Shaping an antibody around a hydrophobic helix

A leucine near the start of a hydrophobic helix marks this site on the target, a pyridoxamine 5'-phosphate oxidase N-terminal domain-containing protein from Nocardiaceae. The binder is an antibody Fv whose heavy and light chains close around that side chain. All structures and binding effects described here are computed, not measured.

Target sequence: MTWNDLATSKYALLTTYKKDGTPVGTPVWVAPDGDRILIWTTRESWKVRRMRRDPRVLLQECDNRGRTVGTEVHTGTATILDADGTRHVRDTVASKYGVLGALAIRGHRLLRGAEASVGIAIAERGS

Starting design: VH: QITLKESGPTLVKPTQTLTLTCTFSGFSVSSPGVIVSWIRQPPGKALEWLALINSKGKTDNNPSLKSRLTVTKDTSKNQVVLTMTNMDPVDTATYYCARLSSSLSFAYWGQGTLVTVSS VL: DIQMTQSPSSLSTSVGDRVTITCRASQGIYTGIAWYQQKPGKAPKLLIYETSKLQSGVASRFSGSGSGTDFTFTISSLQPEDVATYFCQQLSPLGITFGQGTKLEIK

Co-folded model of the target and the binder:
Amino acid sequence: MTWNDLATSKYALLTTYKKDGTPVGTPVWVAPDGDRILIWTTRESWKVRRMRRDPRVLLQECDNRGRTVGTEVHTGTATILDADGTRHVRDTVASKYGVLGALAIRGHRLLRGAEASVGIAIAERGS
Amino acid sequence: QITLKESGPTLVKPTQTLTLTCTFSGFSVSSPGVIVSWIRQPPGKALEWLALINSKGKTDNNPSLKSRLTVTKDTSKNQVVLTMTNMDPVDTATYYCARLSSSLSFAYWGQGTLVTVSS
Amino acid sequence: DIQMTQSPSSLSTSVGDRVTITCRASQGIYTGIAWYQQKPGKAPKLLIYETSKLQSGVASRFSGSGSGTDFTFTISSLQPEDVATYFCQQLSPLGITFGQGTKLEIK
């Protein structure tokens, strides 16, 4: 499974690191954006706090419970995006999931507010 | 006053194609933000979402049934049409059309139409 | 898709009792959920939307709460007209799913 194939998967397991180096896996929705993988998530979450401190991440295909599929692990560098970049991520993820995707993302904004979510771009680190 | 009404055959034979029409009053299917969904309920069982169509004609289908379902709209008649191929006795259900709101819920439902699939 | 599992499947209790029905999602729900009442031969009636908001014209004895995977629907004081089946609903990018329902009866 290539990096590009992973970007089109239903779910990916995002591994971020605690201050002491402990890995933490979280299932996330992903979308392709050229050579990047985009993630839309909650701004006030531990995964975002961890990526702010340590942008090294792993990505793997997983099921909806976070159980990994196959054995391939990709390494990446996370960038937490500003408001414009976050809007781009929202639009790209919504496009991937169609009418329901757009509704779900809009509903989250209405319930939680526009600043409750953040976009993240993952660039593949060289292998 | 917003109303939705399902119409179509009440009896279909196995392998036939079902066509159901939802007719709307009190709003236009082309008005911005309008989303109409088809939902069915087998007797005594849970509701199952089938498909939806937005005001621009974009659709999402339940992936377990996606190859069997087509949803279209007819703006001139203010209607949405469901087509479901290769009907089987397990598809016997009450079929509803309903309007999906921005709150991601269904406040407006048709009365439903029972479709029986039998030889 | 996200499965919605309700508990209990049926409930028989007395007028005036507090009724609690739970709905558990197979993964986290961040868009809120809805609760419906359905009587025999009728279309579902929306009671609660966005997890806890009461639909217009719905009695205040109905309420909802919860977050993540765990959601609760409550009737504060059961009335004879509340005999019905109740079920939850979610919407996610993968689809719209409904709970299997809880049949509520009066002893």
């Amino acid at each position: 499974m290539t990096w590009n194939d992973l970007a089109t998967s239903k779910y990916a397991l995002l591994t971020t690191y605690k201050k002491d180096g402990t890995p933490v896996g979280t299932p996330v929705w992903v979308a392709p954006d050229g050579d990047r993988i985009l993630i839309w998530t909650t701004r006030e979450s531990w995964k975002v706090r961890r990526m702010r401190r340590d942008p090294r991440v792993l990505l793997q295909e997983c099921d909806n419970r976070g159980r990994t599929v196959g054995t391939e692990v990709h390494t990446g560098t996370a960038t937490i995006l500003d408001a414009d970049g976050t809007r781009h991520v929202r639009d790209t993820v919504a496009s991937k999931y169609g009418v329901l995707g757009a509704l779900a993302i809009r509903g989250h904004r209405l319930l939680r507010g526009a600043e409750a979510s953040v976009g993240i771009a993952i660039a593949e680190r060289g292998s | 006053q917003i109303t939705l009404k399902e119409s179509g055959p009440t009896l279909v034979k196995p392998t036939q194609t079902l066509t159901l029409t939802c007719t709307f009053s009190g709003f236009s299917v082309s008005s911005p933000g309008v989303i109409v969904s088809w939902i069915r309920q087998p007797p005594g069982k849970a509701l199952e979402w089938l498909a939806l169509i937005n005001s621009k004609g974009k659709t999402d289908n339940n992936p377990s049934l996606k190859s069997r379902l087509t949803v279209t709209k007819d703006t001139s008649k203010n209607q949405v049409v469901l087509t479901m191929t290769n009907m089987d006795p397990v598809d016997t259900a009450t079929y509803y059309c309903a309007r999906l709101s921005s709150s991601l819920s269904f406040a407006y439902w048709g009365q439903g139409t029972l479709v029986t699939v039998s030889s | 898709d996200i499965q919605m599992t309700q508990s209990p499947s049926s409930l028989s209790t007395s007028v005036g009792d507090r009724v609690t029905i739970t709905c558990r999602a197979s993964q986290g729900i961040y868009t809120g959920i809805a609760w419906y009442q359905q009587k025999p031969g009728k279309a579902p009636k929306l009671l609660i939307y966005e997890t806890s908001k009461l639909q217009s014209g719905v009695a205040s004895r109905f309420s909802g709460s919860g977050s993540g995977t765990d959601f609760t629907f409550t009737i504060s004081s059961l009335q004879p007209e509340d005999v019905a089946t109740y079920f939850c609903q979610q919407l996610s990018p993968l689809g719209i799913t409904f709970g299997q329902g809880t049949k509520l009866e009066i002893k």

Numbering runs sequentially along each chain, without an antibody numbering scheme. Binder residues are labelled heavy or light, and unlabelled residues belong to the target.

At the start, the leucine, L100, lies among heavy W49, heavy L52, light L91 and light I96, while heavy D60 hydrogen-bonds to the backbone of V99 and L100. Heavy I35 and heavy L104 cover L103. Light P93 sits where the helix meets W29, and light E50 reaches L111 at its far end. Each candidate is built on the current lead, initially this design.

With heavy K58->N/light G95->Y, predicted affinity falls. The original lysine only grazes V99, and the glycine L100. The mutant cannot be placed reliably, so the cause is unclear, although a tyrosine may need more room than the glycine leaves. The starting design is retained.

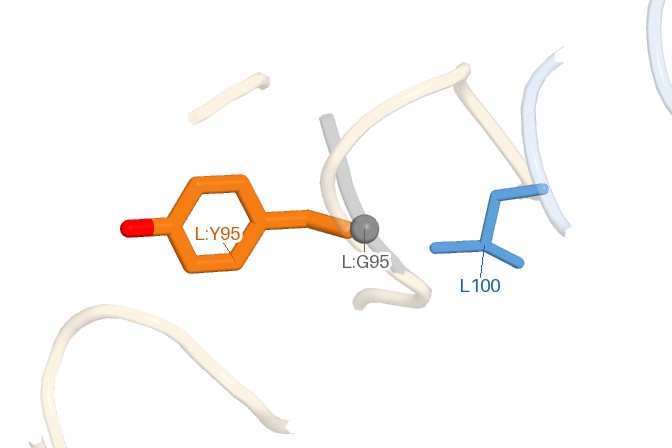
Light G95->Y is overlaid on the earlier pose beside L100, with the old side chain gray, the new one orange and the target blue. These views use one predicted model apiece and draw its polar contacts as dashes; the text follows the consensus of the predictions, so the two can differ.

Heavy K58->V/heavy D60->W is predicted to impair binding and is discarded. The aspartate in CDR-H2 both rests against V99 and L100 and bonds to their backbone, as suits a carboxylate near the start of a helix. Tryptophan cannot accept such bonds. That is a plausible cause, but no dependable structure emerges and the lysine changes too.

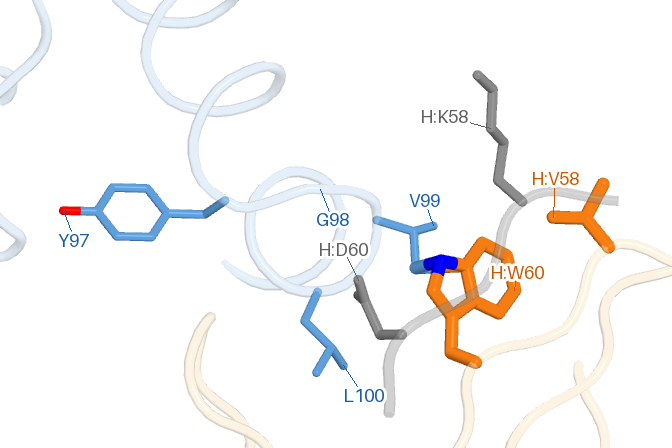
Heavy K58->V/heavy D60->W is shown with Y97, G98, V99 and L100.

Light S92->T/light P93->R leaves predicted affinity about the same. Threonine, like serine, hardly meets the target. Arginine keeps the proline's contact with W29 and hydrogen-bonds to Y11, but gives up Y97, G101 and A104, and the neighboring leucines lose some packing. The new bond may offset these losses. Neither mutation is kept.

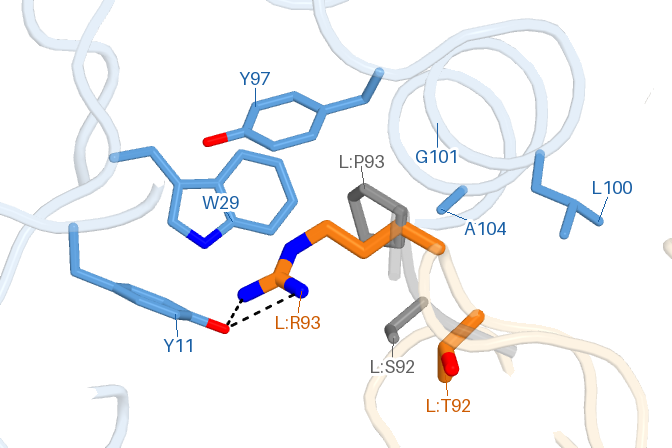
Light S92->T/light P93->R appears among Y11, W29, Y97 and A104.

Heavy I35->Y/light T31->L is about as likely to bind as the current lead, by the model. The tyrosine adds V99 to the existing L103 contact, and the leucine extends from A104 to G107 and H108. Meanwhile light L91 releases L103 and light L94 releases K10. Packing seems merely redistributed, and the lead is unchanged.

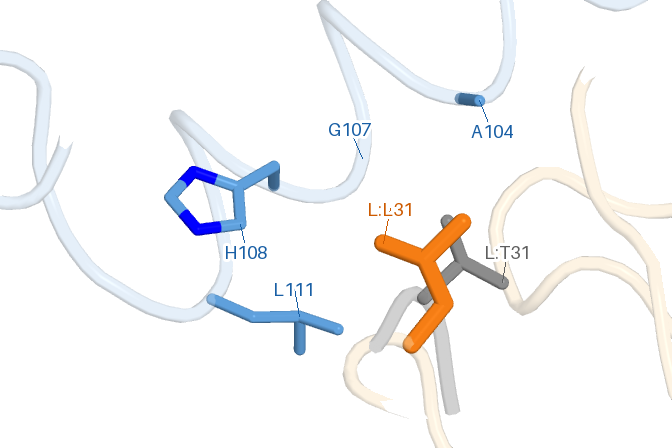
Light T31->L is drawn beside A104, G107, H108 and L111.

For light I29->M/light P93->F, predicted affinity rises, and this candidate becomes the current lead. The phenylalanine in CDR-L3 preserves the proline's contacts and also reaches W40, V93 and I105, a nonpolar pocket suited to an aromatic ring. Light position 29 has no persistent target contact before or after, yet its loop gains some: light Y30 meets W40 and forms a backbone hydrogen bond with H108, and light T31 meets G107. Either mutation could contribute.

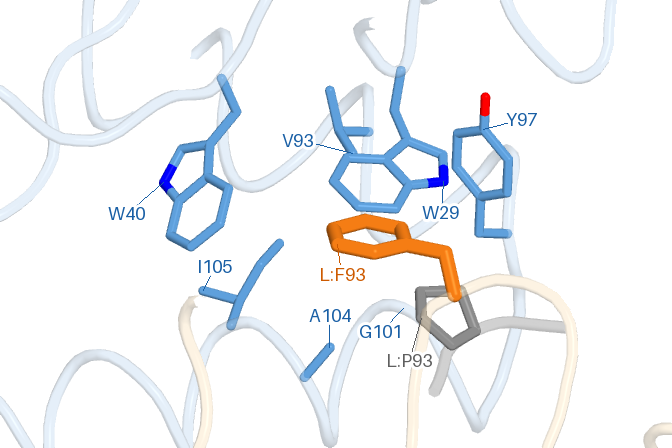
Light P93->F is shown with W29, W40, V93, Y97 and I105.

Heavy L52->V/light L91->Y is predicted to destabilize the complex and is dropped. Valine still touches V99 and L100. The tyrosine, however, only brushes L103 and A104, where leucine lies against both and against L100, and light Y30 loses its bond to H108. A larger, polar-tipped ring may fit this nonpolar face poorly.

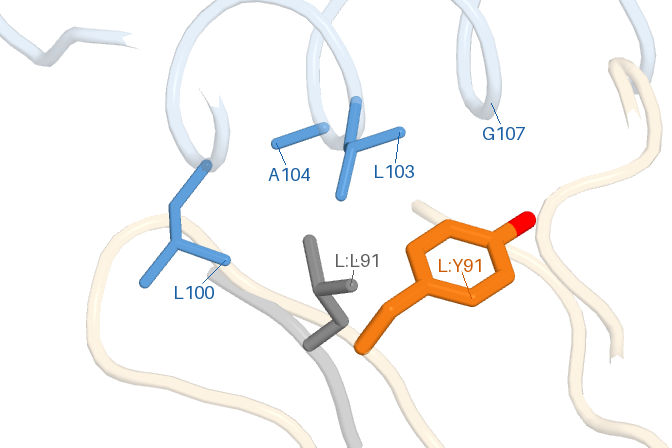
Light L91->Y appears beside L100, L103, A104 and G107.

Light Q27->M/light S92->A makes no clear difference to predicted binding. Methionine trades the glutamine's hydrogen bond to the N64 backbone for packing against Y11, P27, V28, W29 and N64, while alanine remains as peripheral as serine. Light E50 regains L111, but the H108 bond and the G107 contact of CDR-L1 disappear. The exchanges apparently balance, and the current lead stays.

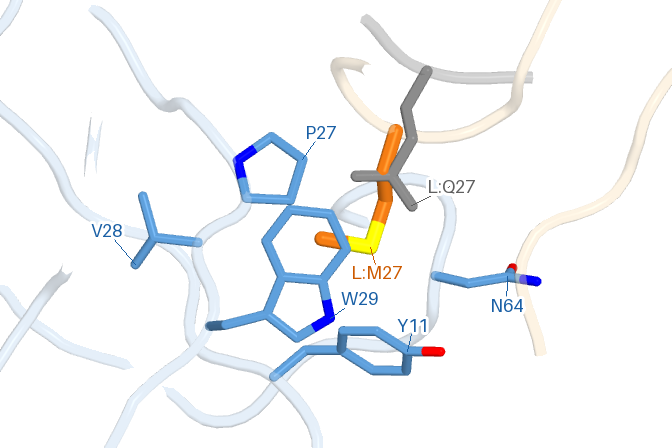
Light Q27->M is drawn with Y11, P27, V28, W29 and N64.

Light E50->D is predicted to improve binding and is carried forward. In the preceding lead, the glutamate has no stable partner on the target. Aspartate, shorter by one methylene, lies against L111 and forms a salt bridge with R112. Light Y49 also gains L111, heavy L100 gains L103 and heavy L104 gains A104, while CDR-L1 sheds some helix contacts. Since the charge is unchanged, the benefit probably comes from where the carboxylate sits.

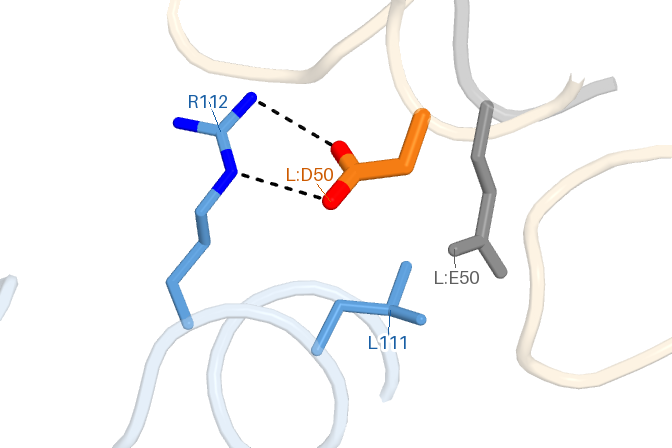
Light E50->D is shown with L111 and R112.

With heavy L104->W/light F93->Y, predicted affinity falls sharply, and both mutations are rejected. In the current lead, the leucine covers L103 and A104 and the phenylalanine occupies the pocket by W29 and W40. Tryptophan might crowd the helix, or tyrosine might bury an unpaired hydroxyl, but the modelled arrangement is too uncertain to tell.

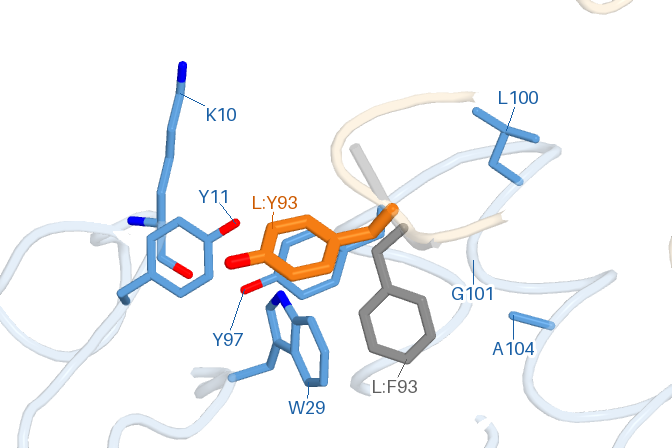
Light F93->Y is overlaid on the earlier pose near Y11, W29, Y97 and A104.

The reversion light F93->P leaves predicted affinity essentially level, so the current lead keeps phenylalanine. Proline retains W29, Y97, G101 and A104 but loses W40, V93 and I105, while light D50 adds packing against R112. The ring's deeper reach thus seems dispensable in this background, which cautions against crediting it alone for the earlier gain.

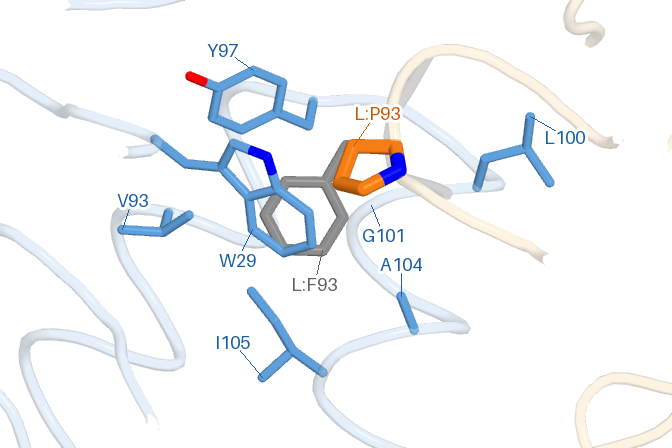
Light F93->P appears among W29, V93, Y97, A104 and I105.

Heavy L100->I/light D50->A is less likely to bind, by the model, and is set aside. Isoleucine maintains the contact with L103. Alanine still touches L111 but cannot pair with R112, and L111 loses both its packing with light Y49 and its backbone bond to light K53. The missing carboxylate is the likelier cause, though it is not tested alone.

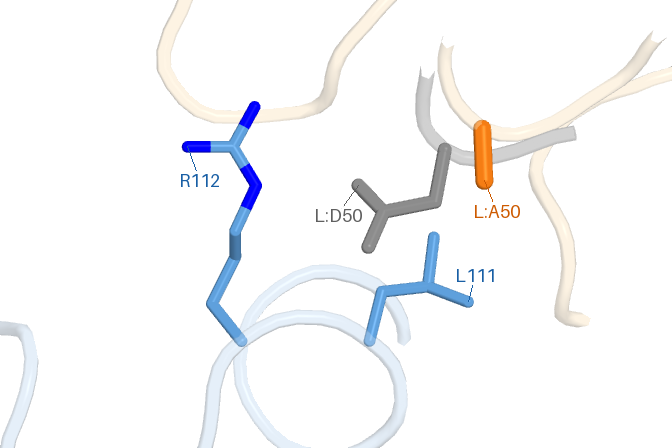
Light D50->A is drawn beside L111 and R112.

Predicted affinity falls with light D50->F/light F93->W, and the current lead stands. The new phenylalanine spreads over G107, L110 and L111 at the expense of the salt bridge. Tryptophan keeps only W29 from the pocket, suggesting that it is too large to enter, and light Y30, light Y49 and heavy L104 also lose contacts.

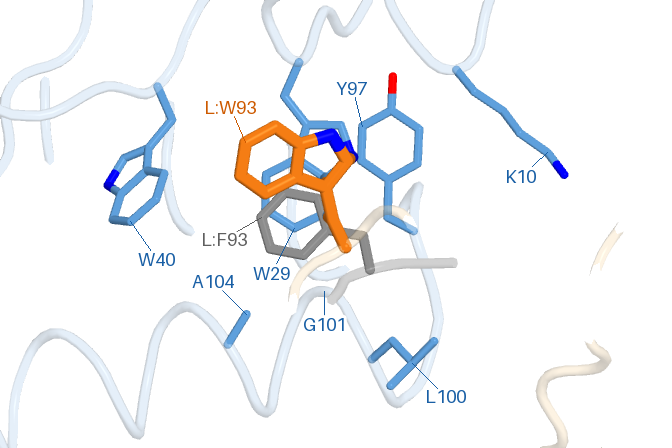
Light F93->W is shown with W29, W40, Y97 and A104.

Heavy N54->D/light S92->N is predicted to stabilize the complex and becomes the current lead. The aspartate rests on V99 just as its predecessor does. In the light chain, a serine that scarcely reaches L100 gives way to an asparagine lying against W29. An amide can pack well on an indole ring, which may explain the gain, although the added heavy-chain charge could also matter.

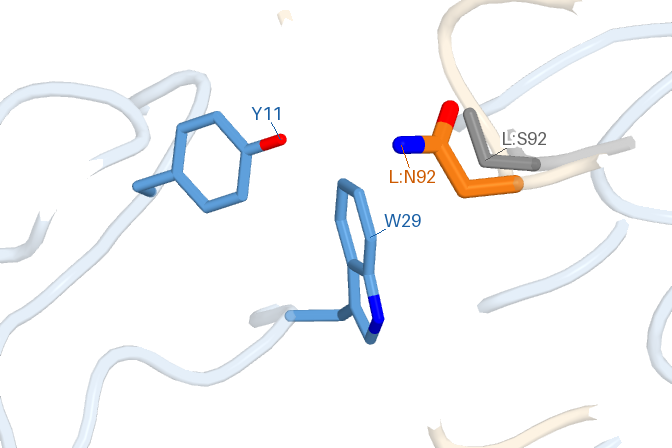
Light S92->N appears beside Y11 and W29.

Light D50->E/light N92->S is far less likely to bind, by the model, and is not adopted. Glutamate loses L111 and R112, and serine loses W29. CDR-L1 returns to A104 and H108 while heavy-chain contacts with V99, L103 and A104 lapse, suggesting that the Fv shifts on the helix.

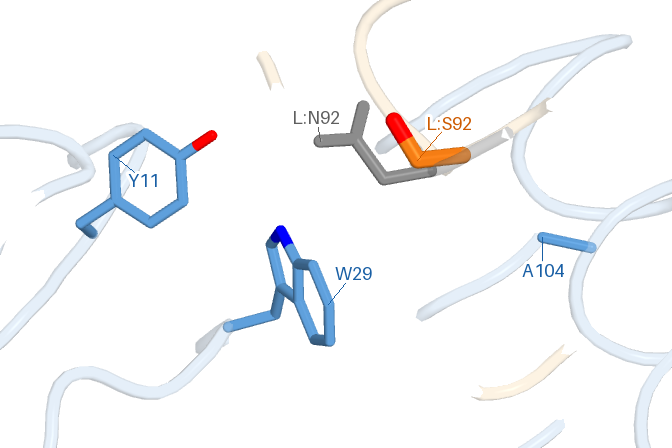
Light N92->S is drawn with Y11, W29 and A104.

Light D50->E alone is predicted to impair binding severely, so aspartate stays. Glutamate merely skims L110, the R112 salt bridge is absent, and light Y49 and light K53 let go of L111. The extra methylene suffices for a large predicted loss even with light N92 present.

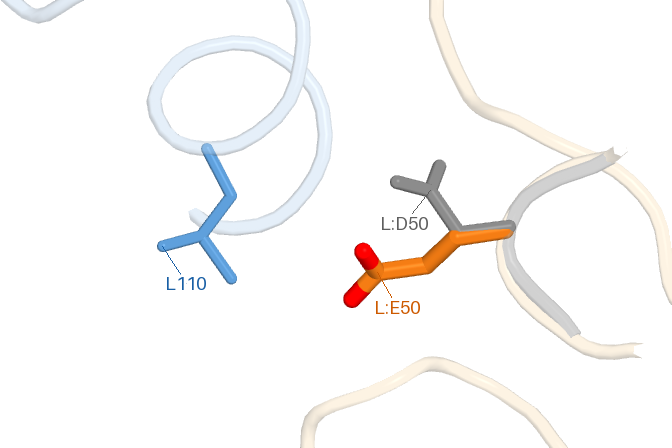
Light D50->E is shown near L110, with the old binder overlaid on the new pose.

With light L91->F, predicted affinity falls, and leucine is retained. Phenylalanine keeps L100 and A104 and adds L103, so the contacts do not explain the loss. Together with the earlier tyrosine, it suggests that a rigid ring suits this position less well than a branched aliphatic chain.

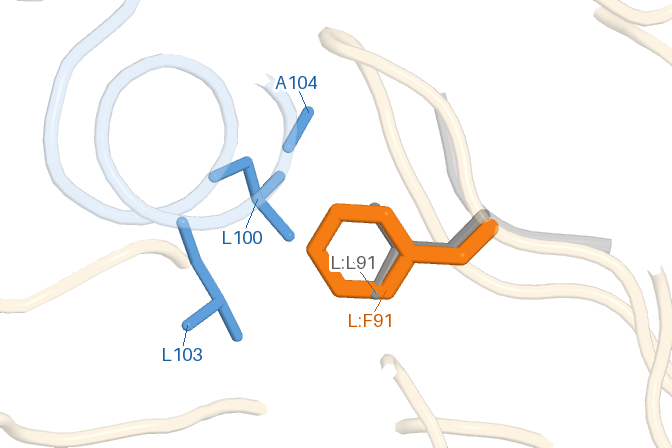
Light L91->F appears beside L100, L103 and A104.

The best design overall carries heavy N54->D/light I29->M/light E50->D/light S92->N/light P93->F. Its predicted binding is far better than that of the starting design, and its interface is modelled with confidence.

Final design: VH: QITLKESGPTLVKPTQTLTLTCTFSGFSVSSPGVIVSWIRQPPGKALEWLALIDSKGKTDNNPSLKSRLTVTKDTSKNQVVLTMTNMDPVDTATYYCARLSSSLSFAYWGQGTLVTVSS VL: DIQMTQSPSSLSTSVGDRVTITCRASQGMYTGIAWYQQKPGKAPKLLIYDTSKLQSGVASRFSGSGSGTDFTFTISSLQPEDVATYFCQQLNFLGITFGQGTKLEIK

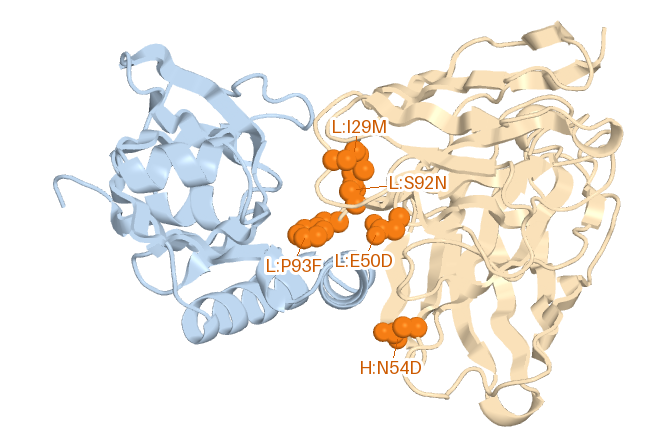
The final complex shows the target in pale blue and the binder in pale orange, with side chains that differ from the start as orange spheres.

The predictions favor a binder that covers the helix with nonpolar side chains and places an aspartate at each end. Heavy W49, heavy L52, light L91 and light I96 enclose target L100, while heavy I35, heavy L100 and heavy L104 cover L103. Heavy D60 bonds to the backbone at one end, though its contribution is never isolated. At the other, light D50 pairs with R112, supported by light Y49 and light K53 on L111. This is the clearest preference, since even glutamate is a poor substitute.

Beside W29, the model accepts phenylalanine or proline at light position 93 and favors light N92 in combination with heavy D54. It disfavors aromatic rings at light position 91. Candidates with tyrosine or tryptophan at light position 93, or tryptophan at heavy positions 60 or 104, also fare worse, although each carries a second mutation. Across this site, predicted affinity appears to depend more on side-chain length and fit than on added bulk.